Biochemist: The target is a putative pre-16S rRNA nuclease from Colwellia psychrerythraea: MSTKTKSPIGQRTVIGFDFGKKYIGVAVGQEMTGSATPLGSVKATDGIPHWDNLAKYLKEWQPDFIVVGLPLNMDGSEQQLTLDAKKFGNRIHGRFGIQVEFQDERLTTADAKEQLFARGGFKNLKKDNIDAESARLIIESYFEQQYT

The starting design is a 90-residue minibinder: MGMTDEEIDALMAGLTLEQAIVKLENVLFEKVKEALGGDEKALREFRREWRPIRMGMEEAAKDGSDRRKIARQFVKEVPRVLAKVLAARQ

Here is the predicted structure of the unmutated complex.
Amino acid sequence: MSTKTKSPIGQRTVIGFDFGKKYIGVAVGQEMTGSATPLGSVKATDGIPHWDNLAKYLKEWQPDFIVVGLPLNMDGSEQQLTLDAKKFGNRIHGRFGIQVEFQDERLTTADAKEQLFARGGFKNLKKDNIDAESARLIIESYFEQQYT
Amino acid sequence: MGMTDEEIDALMAGLTLEQAIVKLENVLFEKVKEALGGDEKALREFRREWRPIRMGMEEAAKDGSDRRKIARQFVKEVPRVLAKVLAARQ
């Protein structure tokens, strides 16, 4: 993994993860454009990713930081999946030295998902792409929060 | 902010489709940022107007459209959106 070549704020590359115990969605985002692109998913065993597959995304895109979706209960309380997502982010930081931020998934609201579906998003949300599209929404929500 | 077919090909050589889209978009947005002179509000408006166009071009890429054709569309749409954003700020 390359050591820190720090891009200026506003020009950083981020990889976003939609954590799951069996599959982890992957997307890449660019601060400059505000755009996020779904990349795929990584298989996981009880929340432990297949590390070689995850590392390929990090090597290819060399993100400046990581965003992991934080699946809070609607009242803001944590659930077991929330704790597992935090462990996942900590493992990435420990293993690769990349800074990890968490994004409250409640901010990718039903309204944002509804807009995607209304645009004909089902054509883009094939079964095998759902996790990657969720990761895209996490990144887009992160960017939107940073600019409000 | 034109790019020739030769410039597009050189920029995209050896890239996957996802890499090519991201790289071309970044190059064009550098030019947009310059044209807007650091006006962050205008840049935010540009991103808002750009997002649906970007999603449509992503769909076209999945339908097997030639990556050079997609790149030409990016190059064509950026000035159009820029003009729209500038007109709205009168």

How does it sit?

Structural biologist: Every structure and outcome here is computed, with nothing measured in an assay. On binder helix 2, Glu18, Val22 and Phe29 cover a target strip running from Leu39 and Trp61 to Met32 and Thr33. Helix 3 lies alongside, forming salt bridges with target Arg136 and Glu140.

Biochemist: Binder Lys62, on helix 3, grazes target Glu133. What does K62Y do to affinity?

Structural biologist: It reduces predicted affinity. The tyrosine finds no lasting partner, and the binder shifts, taking its Glu18 away from target Leu39 and Trp61. The lysine's charge may help position the helix.

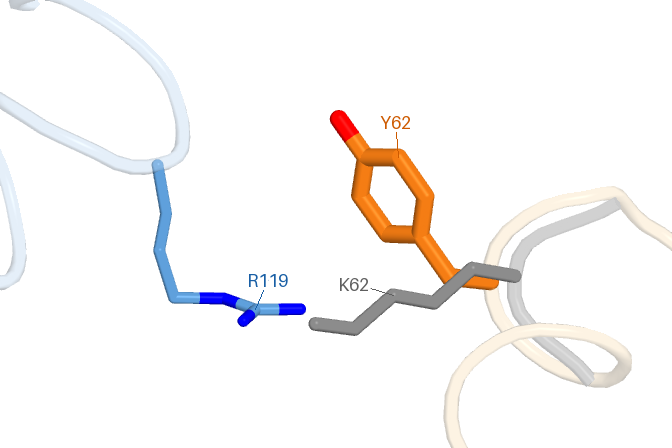
K62Y near target Arg119, with the old binder overlaid on the new pose, the old side chain gray, the new one orange and target residues blue. Here and below, any dashes link polar atoms that lie close in one sampled model; some don't hold up in repeat predictions, and the text doesn't count them.

Biochemist: Binder Glu58, on helix 3, pairs with target Arg136 but sits near the like-charged Glu133. What effect does E58F have on binding?

Structural biologist: None, essentially, in the prediction. The pose moves, and the ring makes no stable contact. Losing both an attraction and a repulsion may even out.

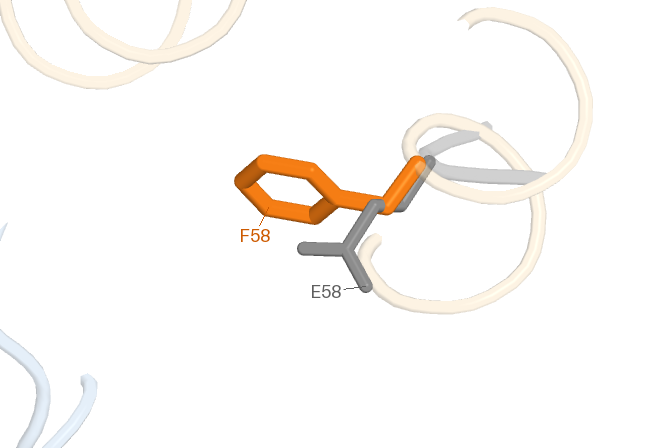
E58F, with the old binder overlaid on the new pose.

Biochemist: Binder Asn26, on helix 2, hydrogen-bonds to target Gln30. Does N26Q sacrifice binding strength?

Structural biologist: No, predicted strength is roughly preserved. The longer amide only brushes Gln30, suggesting that the bond is dispensable. Without a gain, the edit is not kept.

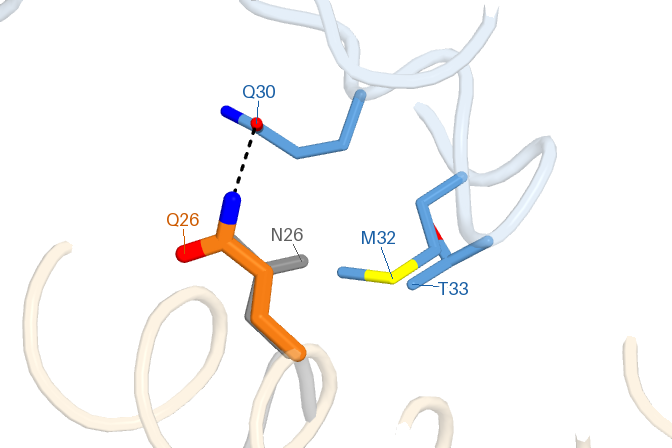
N26Q beside target Gln30, Met32 and Thr33.

Biochemist: Binder Val22, on helix 2, nestles against target Gln30 and Trp61. Does binding drop with V22E?

Structural biologist: Yes, predicted binding drops steeply, and no reliable pose emerges. Burying a charge against tryptophan is probably costly where valine supplies a small nonpolar surface.

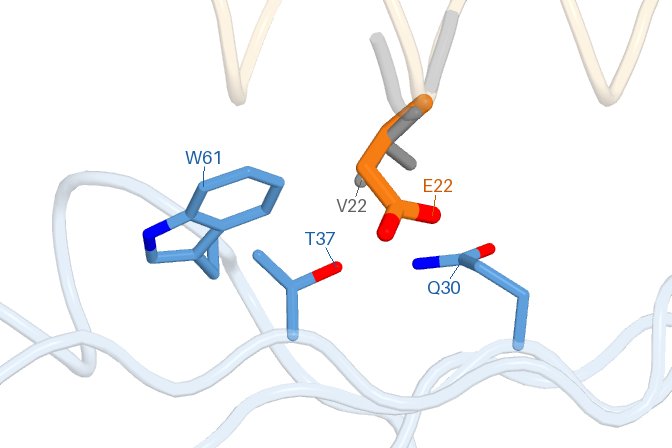
V22E overlaid on the earlier pose, with target Gln30, Thr37 and Trp61.

Biochemist: Binder Lys33, on helix 2, just reaches target Gln11. How would K33H change engagement?

Structural biologist: It greatly weakens modelled engagement, leaving the binder's placement uncertain. So faint a contact does not explain so large a loss.

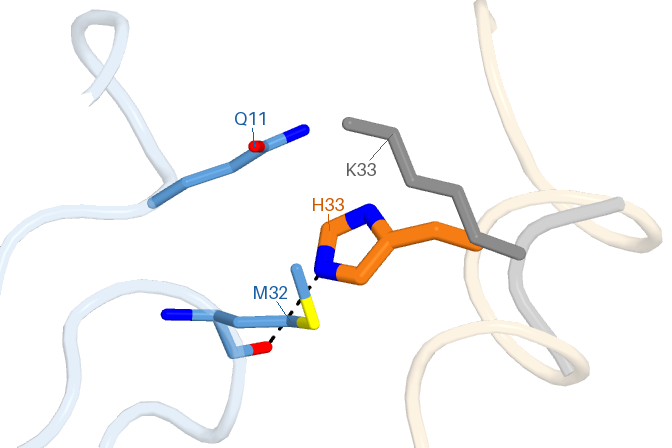
K33H near target Gln11 and Met32.

Biochemist: Back to binder Lys62, which skims target Glu133. What does K62F do to affinity?

Structural biologist: It reduces computed affinity, with no dependable pose. Both aromatic replacements fare worse, so a flexible positive side chain may suit this spot.

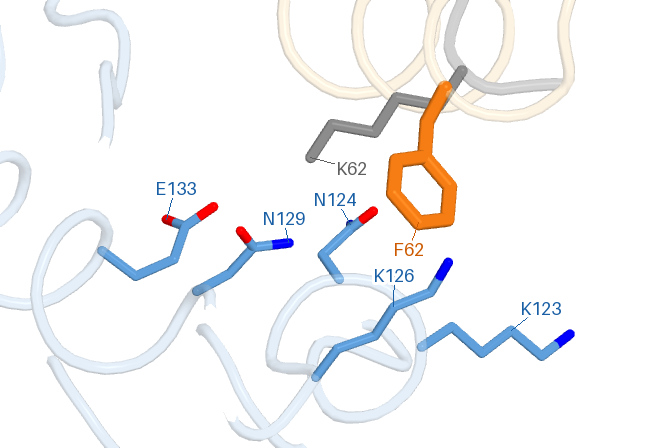
K62F overlaid on the earlier pose, near target residues including Asn124, Lys126 and Glu133.

Biochemist: Binder Glu25, on helix 2, rests on target Thr33 and hydrogen-bonds to Ser35. How would you sum up E25L?

Structural biologist: A large decline in predicted binding. The mutant has no convincing placement, perhaps because leucine offers nothing polar to those two hydroxyls.

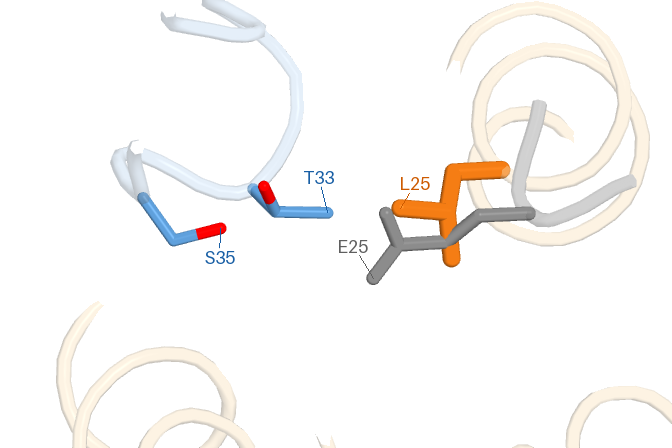
E25L beside target Thr33 and Ser35.

Biochemist: Binder Phe29, on helix 2, lies against target Met32 and Thr33. Does F29W sacrifice strength?

Structural biologist: Yes, much of the predicted strength goes, along with any trustworthy pose. The larger ring may not fit where phenylalanine does.

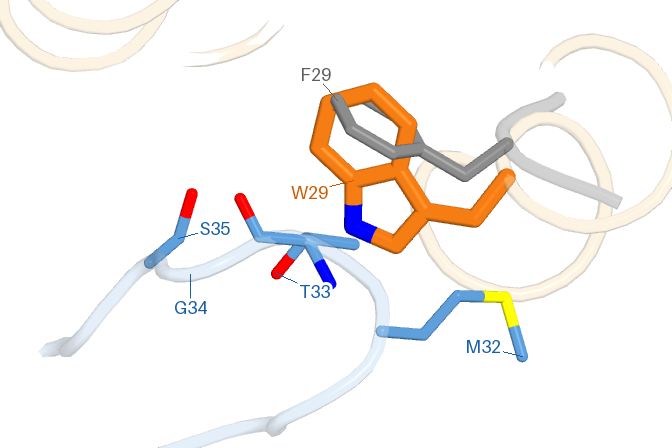
F29W overlaid on the earlier pose, with target Met32 through Ser35.

Biochemist: Judge E25D, which shortens the binder glutamate touching target Thr33 and Ser35. Does binding drop?

Structural biologist: No, predicted binding holds about steady. Aspartate keeps the Thr33 contact without the Ser35 bond, while binder Arg54 gains contacts with target Ser35 and Ala36. The negative charge may matter more than that bond. The starting design remains the best design so far.

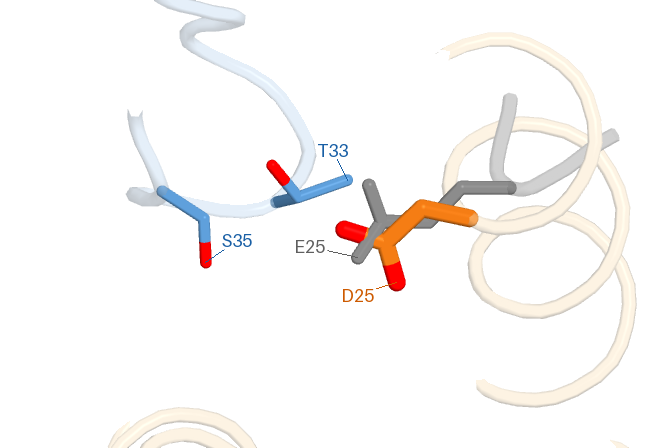
E25D beside target Thr33 and Ser35.

Biochemist: Binder Glu59, on helix 3, hydrogen-bonds to target Asn124. How would E59L change engagement?

Structural biologist: It strengthens modelled engagement, and the edit is carried forward. Leucine only grazes target Arg119, but binder Asn26 and Lys33 now meet target Met32, and binder Arg54 meets target Ser35. The benefit may come from better seating overall.

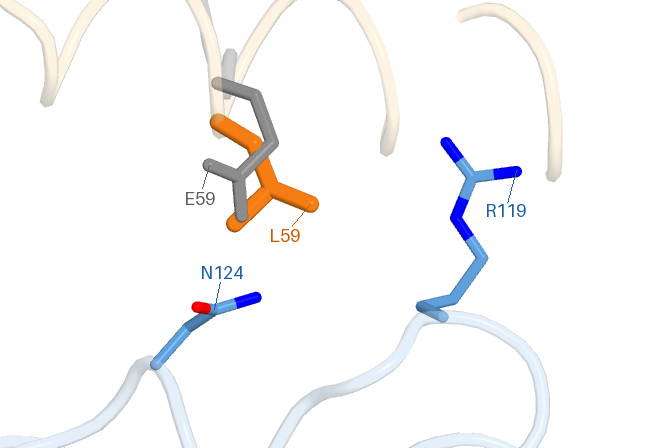
E59L near target Arg119 and Asn124.

Biochemist: In that design, binder Glu18 on helix 2 leans on target Thr37, Leu39 and Trp61. What does E18R do to affinity?

Structural biologist: It sharply reduces predicted affinity. Arginine loses Trp61 but keeps Thr37 and Leu39, even bonding to the Leu39 backbone, while binder Glu25 loses its bond to target Ser35. These contacts hardly explain the size of the loss, though charge reversal might.

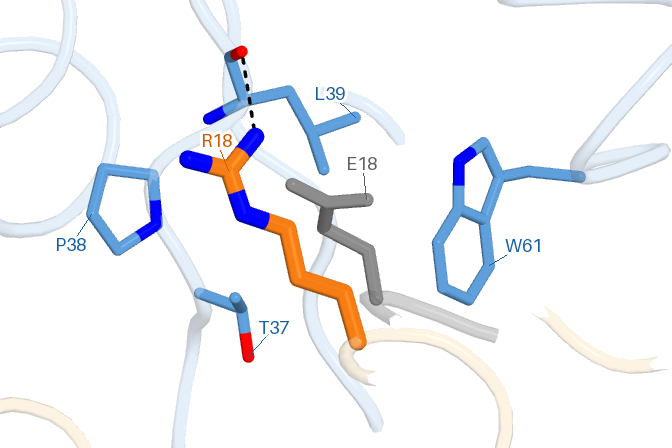
E18R among target Thr37, Pro38, Leu39 and Trp61.

Biochemist: Binder Glu58 now touches target Pro38 and still pairs with Arg136. Your short verdict on E58Y?

Structural biologist: A large improvement in predicted binding, so it joins E59L in the best design so far. Tyrosine lies over target Thr37 and Pro38 and hydrogen-bonds to the Pro38 backbone. Binder Arg48 gains a salt bridge to target Glu144, and binder Arg51 a bond to the target Gly34 backbone, though binder Glu25 loses its hold. Phenylalanine's lack of benefit suggests that the hydroxyl anchors the ring, but that mutant lacks E59L, so the comparison is imperfect.

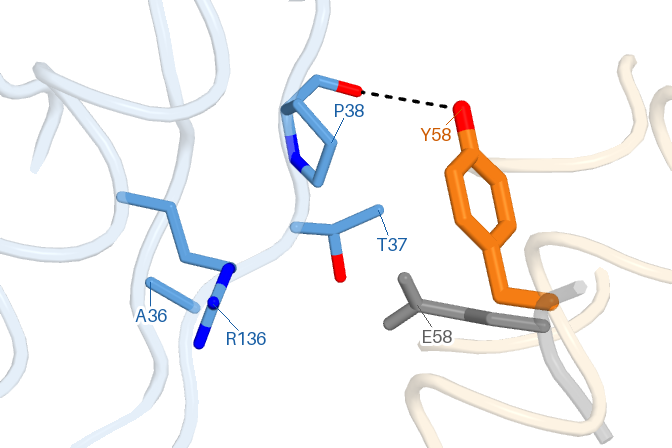
E58Y with target Ala36, Thr37, Pro38 and Arg136.

Biochemist: Binder Glu18 now rests on target Thr37 and Leu39. Does E18A sacrifice strength?

Structural biologist: Yes, predicted strength falls. Alanine touches target Trp61 instead, and the bridge from binder Arg48 to target Glu144 disappears. With arginine also faring poorly, both glutamate's reach and its charge may count.

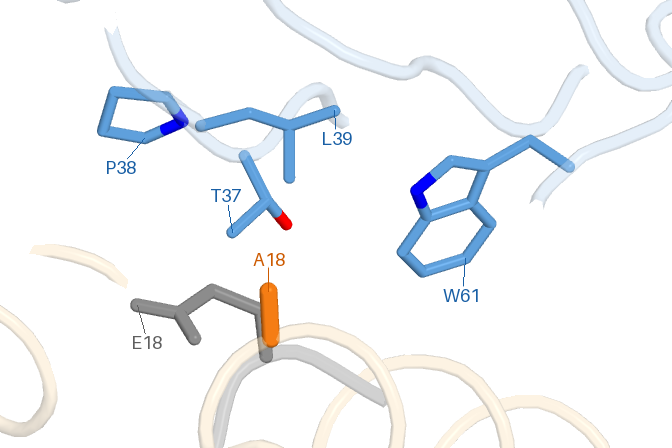
E18A among target Thr37, Pro38, Leu39 and Trp61.

Biochemist: Binder Arg51, on helix 3, bonds to the target's Gly34 backbone, lies against its Glu140 and pairs with its Glu144. Does binding drop with R51Y?

Structural biologist: Yes, computed binding drops heavily, and the pose becomes unreliable. A neutral ring probably cannot replace arginine's positive charge and hydrogen-bond donors at this acidic patch.

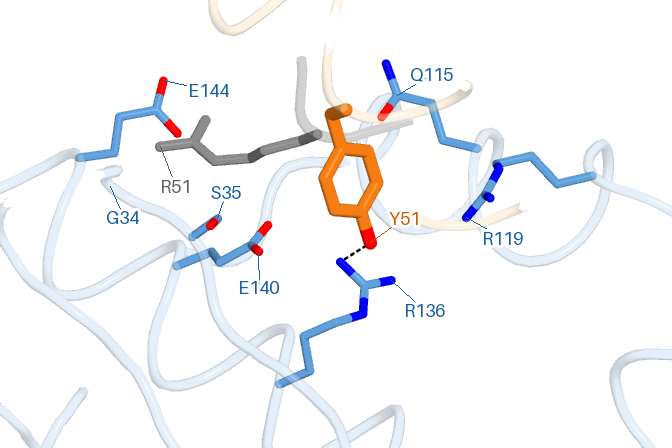
R51Y near target residues including Gly34, Glu140 and Glu144.

Biochemist: Binder Glu25 now only skims target Thr33. How would E25N change engagement?

Structural biologist: It weakens predicted engagement. Asparagine sits against Thr33 and hydrogen-bonds to it, but binder Tyr58 loses its bond to target Pro38. Only aspartate is tolerated among the replacements here, which again hints that negative charge matters.

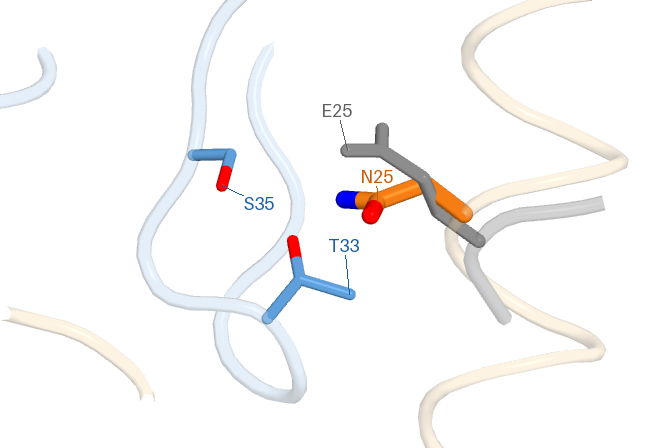
E25N beside target Thr33 and Ser35.

Biochemist: Binder Asn26 now makes only glancing contact with target Gln30, Met32 and Thr33. What does N26L do to affinity?

Structural biologist: It raises predicted affinity, and the edit is kept. Leucine settles against Gln30 and Met32, where a nonpolar side chain probably suits the methionine better than either amide does.

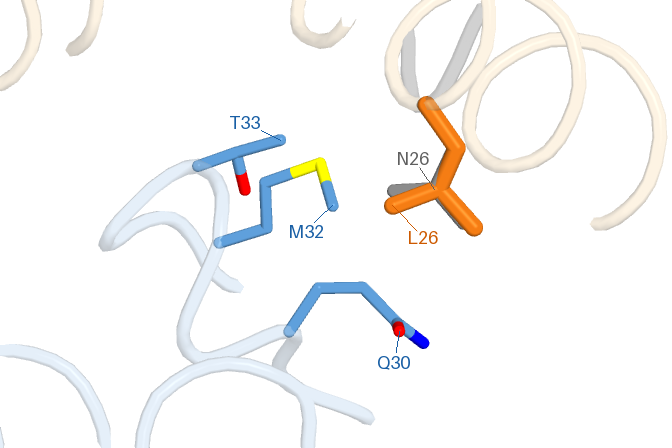
N26L beside target Gln30, Met32 and Thr33.

Biochemist: Which design comes out best overall?

Structural biologist: The one carrying N26L, E58Y and E59L: MGMTDEEIDALMAGLTLEQAIVKLELVLFEKVKEALGGDEKALREFRREWRPIRMGMYLAAKDGSDRRKIARQFVKEVPRVLAKVLAARQ

It is predicted to bind far better than the start, with a confidently modelled interface.

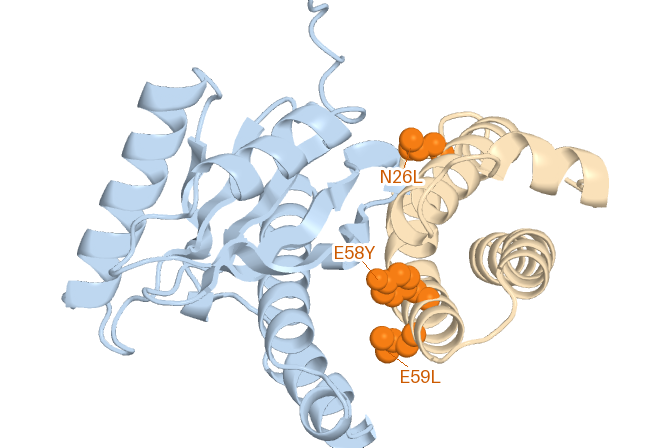
The final complex, with the target pale blue, the binder pale orange and the N26L, E58Y and E59L side chains as orange spheres.

Biochemist: So what does this target want from a binder?

Structural biologist: On binder helix 2, the predictions favor well-fitted nonpolar side chains: Val22 against target Gln30 and Trp61, and Leu26 and Phe29 around target Met32. Beside them, they favor binder Glu18 over target Thr37 and Leu39, and an acidic residue at binder position 25.

On helix 3, they favor Tyr58, which both covers target Pro38 and bonds to its backbone, and leucine over glutamate at 59. Binder Arg47, Arg51 and Arg54 bond to the target backbone between Met32 and Ala36, while binder Arg48 and Arg51 meet the acidic patch of target Glu140 and Glu144. Of these arginines, only Arg51 is tested by an edit.

The predictions disfavor a negative charge at binder position 22, a larger ring at 29, arginine or alanine at 18, and leucine or asparagine at 25. They also favor keeping Arg51, Lys33 and Lys62, even though those lysines make little contact with the target.